Biochemist: This site poses a mixed problem. Most of it is greasy helix surface, which rewards buried hydrophobic side chains, but a lysine and a glutamine sit among the tryptophans and aliphatics, and they need polar or charged partners. The target is an antitoxin Xre/MbcA/ParS toxin-binding domain-containing protein from Paraburkholderia, and the binder is a 93-residue minibinder. What are we starting from?
Target sequence: MNSTTDELMSLVADHTIATALWGCLKSDAIRWLYSEVPMLDNQRPIDPLTSSEGTQRVKWILVSSPWW
Starting binder, the first template: MSKEEEELEKKFILVILEFILDLIEETIDELKEAEDPEERSKEYDQLEKLFKLFEKKVGAMDPFPDDPPDPDLERLLRRYSNLRAEAEKIYNQ

Modelled complex:
Amino acid sequence: MNSTTDELMSLVADHTIATALWGCLKSDAIRWLYSEVPMLDNQRPIDPLTSSEGTQRVKWILVSSPWW
Amino acid sequence: MSKEEEELEKKFILVILEFILDLIEETIDELKEAEDPEERSKEYDQLEKLFKLFEKKVGAMDPFPDDPPDPDLERLLRRYSNLRAEAEKIYNQ
């Protein structure tokens, strides 16, 4: 485990989402959580992740983007 | 690539496959309730994209099909098969 993974796990309750964020974005994952994202209507991903619908939108971005 | 990166990459890919299945399941649930033809058309398009994406990611994972199957992957493939069958029922209604 690295410190980025540990911090993600403390910020995101669902550890599968934390794993996906790290896999997609690596060290940029935490910055992305607090960045305004156009596909989320300029919301910061940390906010939509508190609801079921917002989580679906974040999952869609992660699976559909060519991060890897 | 280090051994740690290989383990994390495998775990990451399995998580992504599960997310795709979660999205497929939600799309099927929405199709069961949608009556608006335009909304249904969008949901059918989304569902087809998700099935193709799952199949693409699985195809990239398994260059040696004779290896012992990963039980986590096998569980996801079984879930995929069940969701595919459910989608076919909806398509034929």
């Amino acid at each position: 485990m690295n410190s980025t993974t540990d911090e993600l796990m403390s910020l995101v309750a669902d550890h599968t989402i934390a794993t996906a964020l790290w896999g997609c974005l690596k060290s940029d994952a935490i910055r992305w959580l607090y960045s305004e994202v156009p596909m989320l209507d300029n919301q910061r991903p940390i906010d939509p992740l508190t609801s079921s619908e917002g989580t679906q939108r974040v999952k869609w971005i992660l699976v559909s983007s060519p991060w890897w | 690539m280090s051994k740690e990166e290989e383990e994390l990459e495998k775990k990451f890919i399995l998580v992504i496959l599960e997310f795709i299945l979660d999205l497929i399941e939600e799309t099927i649930d929405e199709l069961k309730e949608a009556e608006d033809p335009e909304e249904r058309s969008k949901e059918y398009d989304q569902l087809e994209k998700l099935f193709k994406l799952f199949e693409k990611k699985v195809g990239a994972m398994d260059p040696f099909p004779d290896d012992p199957p990963d039980p986590d992957l096998e569980r996801l493939l079984r879930r995929y098969s069940n969701l595919r069958a459910e989608a076919e029922k909806i398509y034929n209604q």

Structural biologist: Two binder helices cover the site. On helix 1, Phe12 sits against target Ala20, Gly23, Cys24 and Trp68, Phe19 reaches Thr16, Ile17, Ala20, Lys59 and Val63, and Asp22 forms a salt bridge with target Lys59. Helix 2 adds Gln46 and Leu50 against target Trp60, and Lys57 against Trp68. Structures and binding changes here are all computed; nothing has been measured.

Biochemist: Trial 1 is Leu8Glu, near the start of helix 1. Leu8 touches target Trp22. What does a charge do there?

Structural biologist: It ranks better, so Glu8 enters the template. The contact with Trp22 disappears and nothing steady replaces it, so the contacts don't explain the gain. One possibility is that a charged side chain suits an exposed edge better than a leucine does.

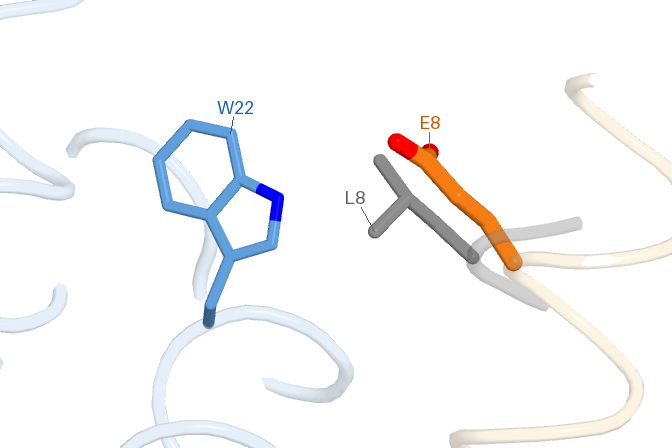
Close-up of Leu8Glu, with target Trp22 drawn; the old side chain is gray, the new one orange and the target blue. Dashes in these pictures mark polar contacts in a single prediction; only those that persist from model to model count as bonds in the text.

Biochemist: Trial 2 pairs Phe12Tyr/Lys57Phe. One adds a hydroxyl to an aromatic ring, and the other swaps a long cation for a ring. How does the pair fare?

Structural biologist: Predicted binding is reduced, and the template stays as it was. Tyr12 keeps Gly23 and Cys24 but loses Ala20 and Trp68. Phe57 gives up Trp68 for a faint touch on Val63, and binder Lys11 also loses Thr19. The added hydroxyl may be unwelcome in a greasy pocket, but the two mutations came together, so neither can be blamed alone.

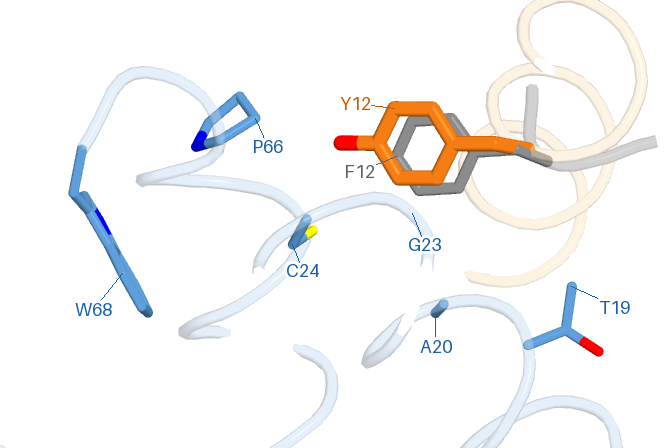
Close-up of Phe12Tyr, with target Thr19, Ala20, Gly23, Cys24, Pro66 and Trp68 drawn.

Biochemist: Trial 3 is Phe19Tyr/Leu23Val, in the middle of helix 1. Leu23 packs against target Gln56, Lys59 and Trp60. Can this stretch take a polar ring and a shorter aliphatic?

Structural biologist: The pair is predicted to weaken binding by a large margin, and the template is kept. The model no longer places the binder reliably, so no new contacts can be read. A plausible cause is that a hydroxyl and a loss of bulk together disturb the hydrophobic center, though the trial can't divide the damage between them.

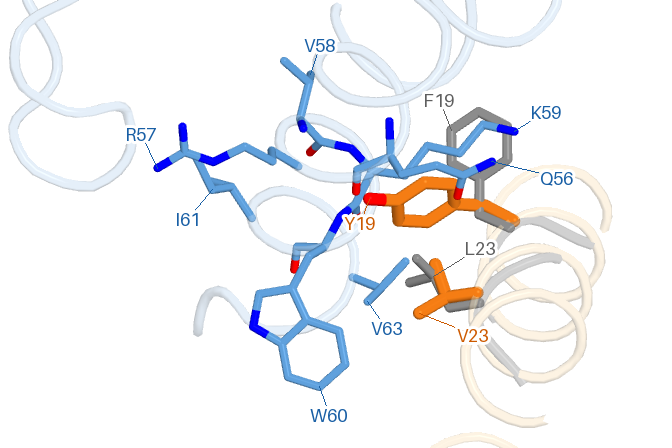
Close-up of Phe19Tyr/Leu23Val, laid onto the earlier design's pose, with target Gln56, Arg57, Val58, Lys59, Trp60, Ile61 and Val63 drawn.

Biochemist: Trial 4 is Asp22Asn. The size hardly changes, but the negative charge goes. Does the shape alone suffice?

Structural biologist: No: the variant ranks far worse, and Asp22 stays. The aspartate's salt bridge with target Lys59 is gone, and Asn22 makes only a marginal contact with that lysine. Since this is a single mutation of nearly equal size, the lost charge is the likely reason.

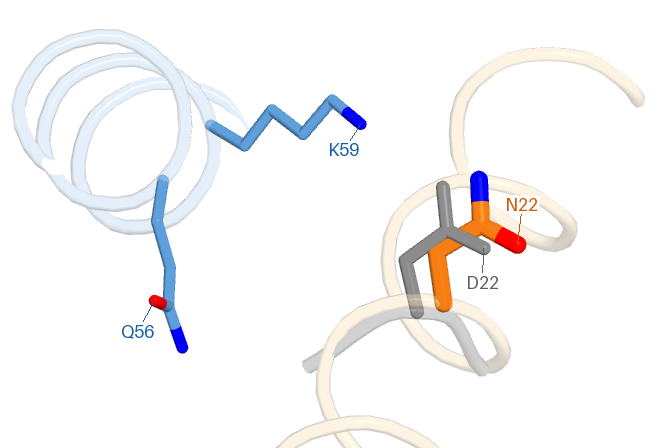
Close-up of Asp22Asn, with target Gln56 and Lys59 drawn.

Biochemist: Trial 5 is Phe19Leu, which keeps position 19 hydrophobic but removes the ring. Is an aromatic required?

Structural biologist: Predicted binding is essentially unchanged, so the template keeps Phe19. Leu19 still packs on target Thr16 and Val63 and picks up Leu62, while Ile17, Ala20 and Lys59 are lost. Around it, Asp22 lets go of Lys59, but Glu26 forms a salt bridge with that same lysine, Glu30 hydrogen-bonds to Gln56 and Val15 gains Ala20. Those gains may offset the losses.

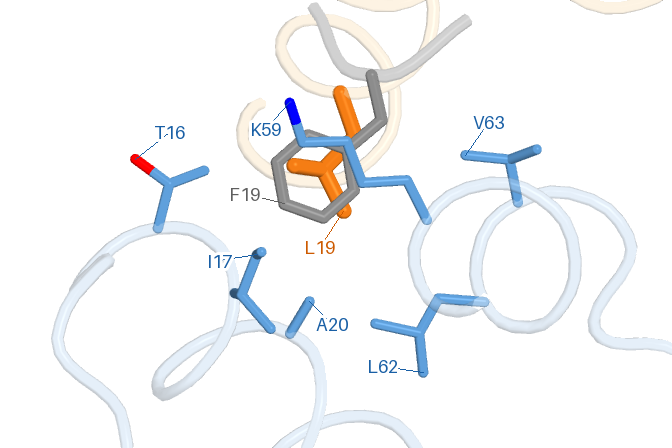
Close-up of Phe19Leu, with target Thr16, Ile17, Ala20, Lys59, Leu62 and Val63 drawn.

Biochemist: Trial 6 is Val15Thr, one methyl traded for a hydroxyl. Val15 lies against target Thr16 and Thr19. Does the polarity matter?

Structural biologist: Hardly; the variant ranks level with the template, which is retained. Thr15 holds on to Thr16 and loses Thr19. The two side chains are close in size, and a hydroxyl is probably tolerable beside target threonines.

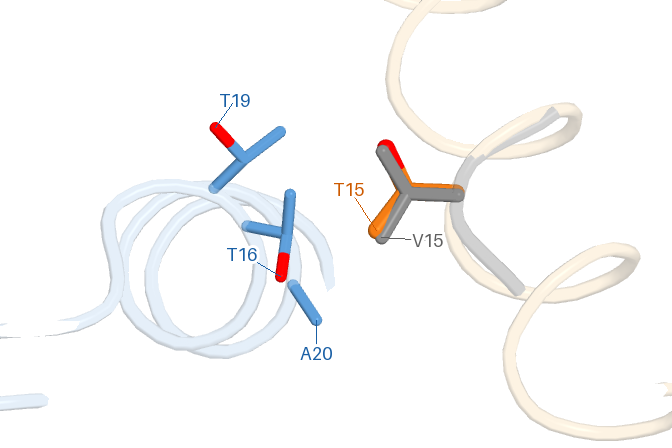
Close-up of Val15Thr, with target Thr16, Thr19 and Ala20 drawn.

Biochemist: Trial 7 is Glu26Asn/Glu30Lys, further along helix 1. In the current template neither glutamate has a steady target contact. What follows from removing one negative charge and reversing another?

Structural biologist: The pair is predicted to boost binding, and both mutations are carried forward. The contacts say little about why: Asn26 makes a slight contact with target Gln56, and Lys30 makes no steady one. The altered charge may help, but that is a guess, and the trial doesn't show which mutation matters.

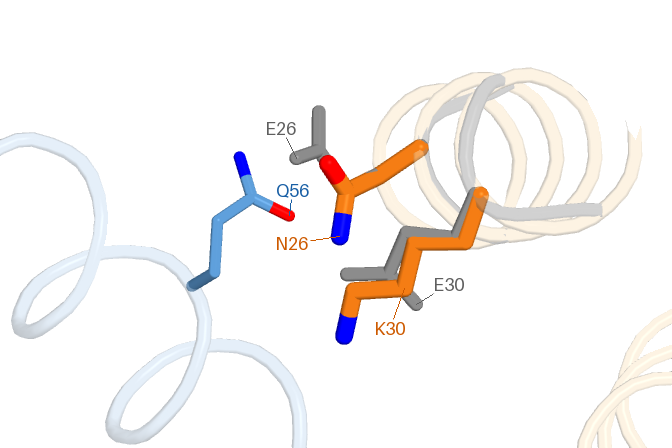
Close-up of Glu26Asn/Glu30Lys, with target Gln56 drawn.

Biochemist: Trial 8 is Ile16Met. Ile16 touches target Val63 and Trp68. What happens when a branched side chain becomes a longer, flexible one?

Structural biologist: Predicted binding is improved by a large margin, and Met16 joins the template. It keeps Val63 and Trp68 and adds Ala20, Cys24 and Leu62. Nearby, Ile20 gains Trp68, and the Lys57 side chain now hydrogen-bonds to the backbone of Trp68. The likely reason is that methionine's length lets it cover more of this hydrophobic surface.

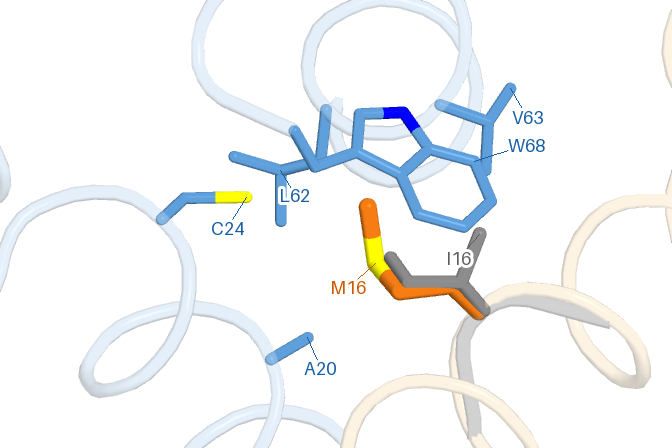
Close-up of Ile16Met, with target Ala20, Cys24, Leu62, Val63 and Trp68 drawn.

Biochemist: Trial 9 is Lys57Ala, on helix 2. That removes the side chain now bonded to the Trp68 backbone. Is it needed?

Structural biologist: It seems so, as the mutation is predicted to diminish binding, and Lys57 stays. The hydrogen bond goes, and Ala57 rests on target Trp67 instead of Trp68. Binder Phe12, Ile13 and Met16 make the same switch from Trp68 to Trp67. Alanine is probably too short and too nonpolar to replace what lysine does here.

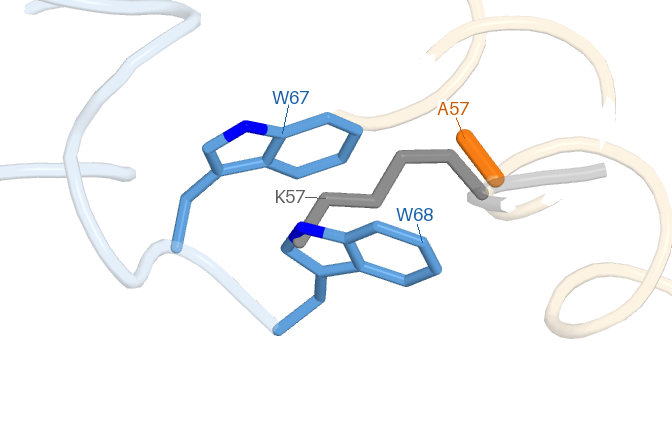
Close-up of Lys57Ala, with target Trp67 and Trp68 drawn.

Biochemist: Trial 10 is Ile13Trp/Phe19Lys. Ile13 packs on target Trp68 in the template. Can a bulky ring at 13 go with a cation at 19?

Structural biologist: This pair ranks far worse, and the template is unchanged. The whole binder shifts. Trp13 ends up on Ala20, Lys19 only grazes Val63, and contacts from Lys11, Val15 and Gln46 fall away. A charge placed among hydrophobic residues and next to target Lys59 is a likely problem, but Ile13Trp may contribute too.

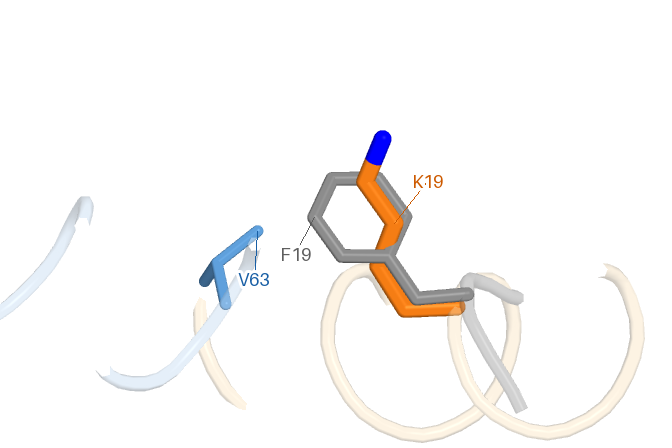
Close-up of Phe19Lys, with the old binder laid onto the new pose and target Val63 drawn.

Biochemist: Trial 11 is Gln46Met, on helix 2 against target Trp60. Does a greasier side chain gain anything on that ring?

Structural biologist: Nothing measurable in the prediction: binding comes out about the same, and Gln46 remains. Met46 packs on Trp60 just as glutamine did. The two are similar in length, which probably explains the tie.

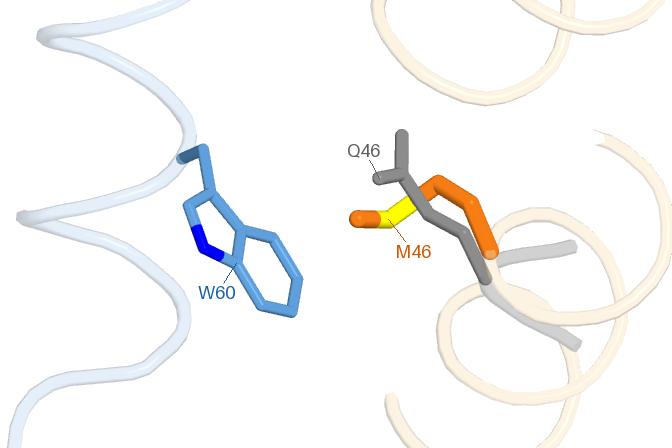
Close-up of Gln46Met, with target Trp60 drawn.

Biochemist: Trial 12 is Asn26Ser/Lys57Arg. One shortens a polar side chain near target Gln56, and the other trades one cation for another. What is the effect?

Structural biologist: The pair leaves predicted binding where it was, and the template is kept. Arg57 preserves both the packing on Trp68 and the hydrogen bond to its backbone, while Ser26 has only a weak hold on Gln56. Arginine, also long and positively charged, plausibly does lysine's job.

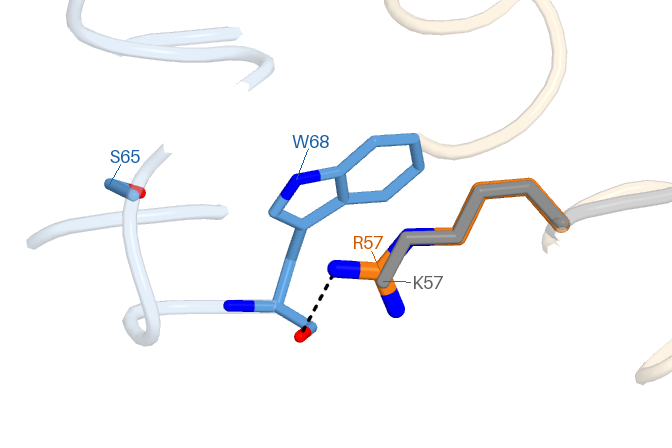
Close-up of Lys57Arg, with target Ser65 and Trp68 drawn.

Biochemist: Trial 13 is Gln46Phe/Lys57Tyr, which puts two aromatics on helix 2 facing tryptophans. Do rings suit rings here?

Structural biologist: Not in this combination, which is predicted to weaken binding; the template stands. Phe46 still packs on Trp60. Tyr57 still packs on Trp68, but its hydrogen bond moves to the backbone of Val63. Elsewhere, Ile13 and Ile20 lose Trp68 and Met16 loses Ala20. The bulkier rings may disturb their neighbors, and the trial can't say which one is at fault.

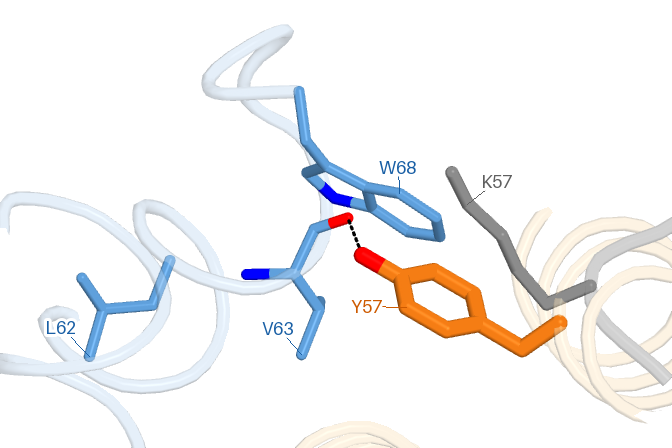
Close-up of Lys57Tyr, with target Leu62, Val63 and Trp68 drawn.

Biochemist: Trial 14 is Lys11Gln. Lys11 lies against target Thr19. Does its charge count?

Structural biologist: Apparently not: predicted binding is unchanged, and Lys11 stays. Gln11 makes only a light contact with Thr19. The lysine had no charged partner on the target, so losing its charge probably costs little.

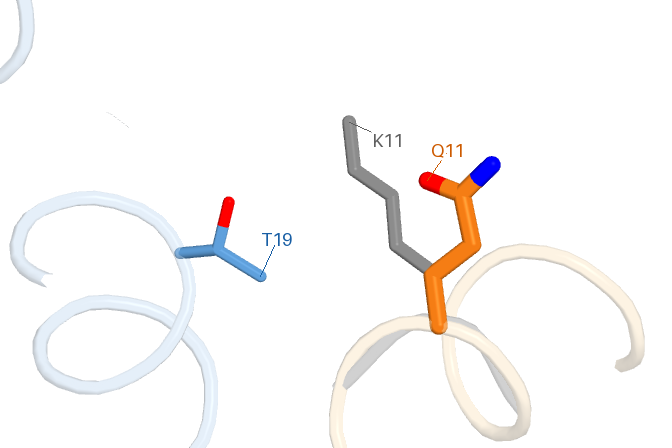
Close-up of Lys11Gln, with target Thr19 drawn.

Biochemist: Trial 15 is Phe12Tyr/Phe19Lys, changing both phenylalanines that helix 1 presents to the target. Can the site accept the added polarity?

Structural biologist: The variant ranks far worse, and both phenylalanines are retained. The model gives no dependable placement, so individual contacts can't be compared. Putting a hydroxyl and a charge where two greasy rings were buried is the probable cause, with the shares unresolved.

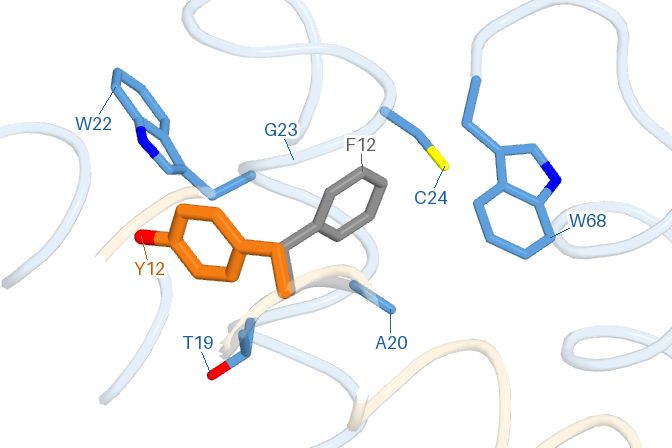
Close-up of Phe12Tyr, laid onto the earlier design's pose, with target Thr19, Ala20, Trp22, Gly23, Cys24 and Trp68 drawn.

Biochemist: Trial 16 is Leu23Tyr. It offers a larger, partly polar side chain to Gln56, Lys59 and Trp60. Does it fit?

Structural biologist: Poorly, since predicted binding is reduced and Leu23 is kept. Tyr23 gains hydrogen bonds to the backbones of Gln56 and Trp60 and still packs on Lys59 and Trp60. Yet Asp22 loses its salt bridge with Lys59, Gln46 loses Trp60 and Leu53 loses Val63. The larger side chain probably displaces its neighbors, at a cost its new bonds don't repay.

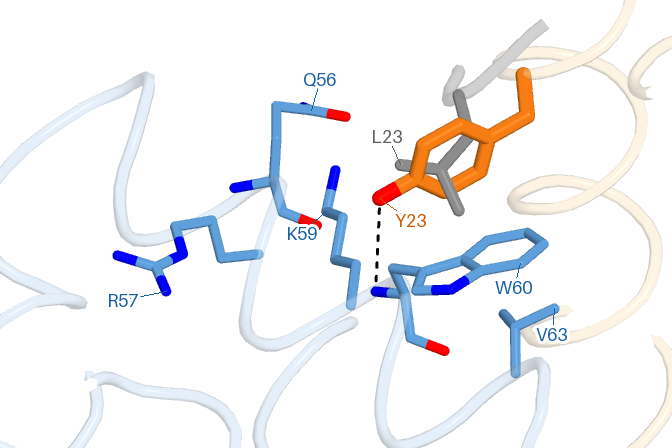
Close-up of Leu23Tyr, with target Gln56, Arg57, Lys59, Trp60 and Val63 drawn.

Biochemist: Which design is best after all of these, and how does it differ from the start?

Structural biologist: It is the template set by Ile16Met, which carries Leu8Glu/Ile16Met/Glu26Asn/Glu30Lys. It ranks far better than the starting design, and its interface is modelled with confidence.
Final binder: MSKEEEEEEKKFILVMLEFILDLIENTIDKLKEAEDPEERSKEYDQLEKLFKLFEKKVGAMDPFPDDPPDPDLERLLRRYSNLRAEAEKIYNQ

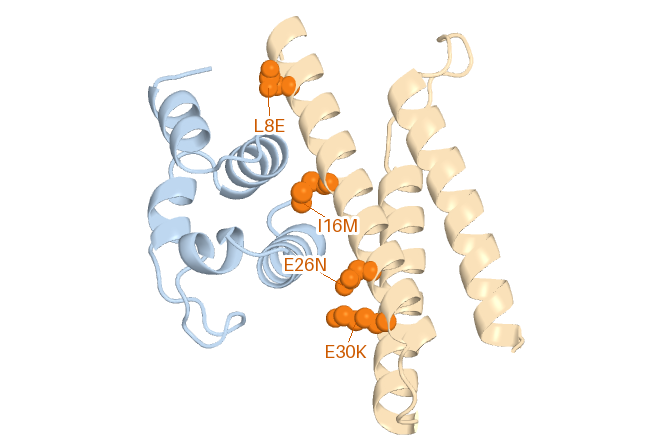
The whole final complex, target pale blue and binder pale orange, with the side chains that differ from the start as orange spheres.

Biochemist: What, then, does this target want from a binder?

Structural biologist: The predictions favor a hydrophobic face on helix 1 with one well-placed negative charge. Position 16 wants a long, flexible hydrophobic side chain, and methionine is the clearest gain. Position 19 accepts phenylalanine or leucine; tyrosine and lysine did badly there, though always alongside another mutation. Position 12 favors phenylalanine, with the same caution about tyrosine. Position 23 favors leucine: tyrosine alone is predicted to be weaker, and valine was tried only in a pair that failed.

Position 22 needs aspartate to pair with target Lys59. On helix 2, position 57 favors a long cation that can pack on Trp68 and bond to its backbone. Alanine falls short there, and the aromatics fared poorly, but only in pairs. Position 46 takes glutamine or methionine equally well.

Positions 11 and 15 tolerate modest swaps, and position 8 does better with glutamate than leucine. The Asn26/Lys30 pair helps for reasons the contacts leave open. What to avoid, on these predictions, is losing the charge at 22, trimming 57 to alanine, or putting polar or oversized groups into the hydrophobic center of helix 1.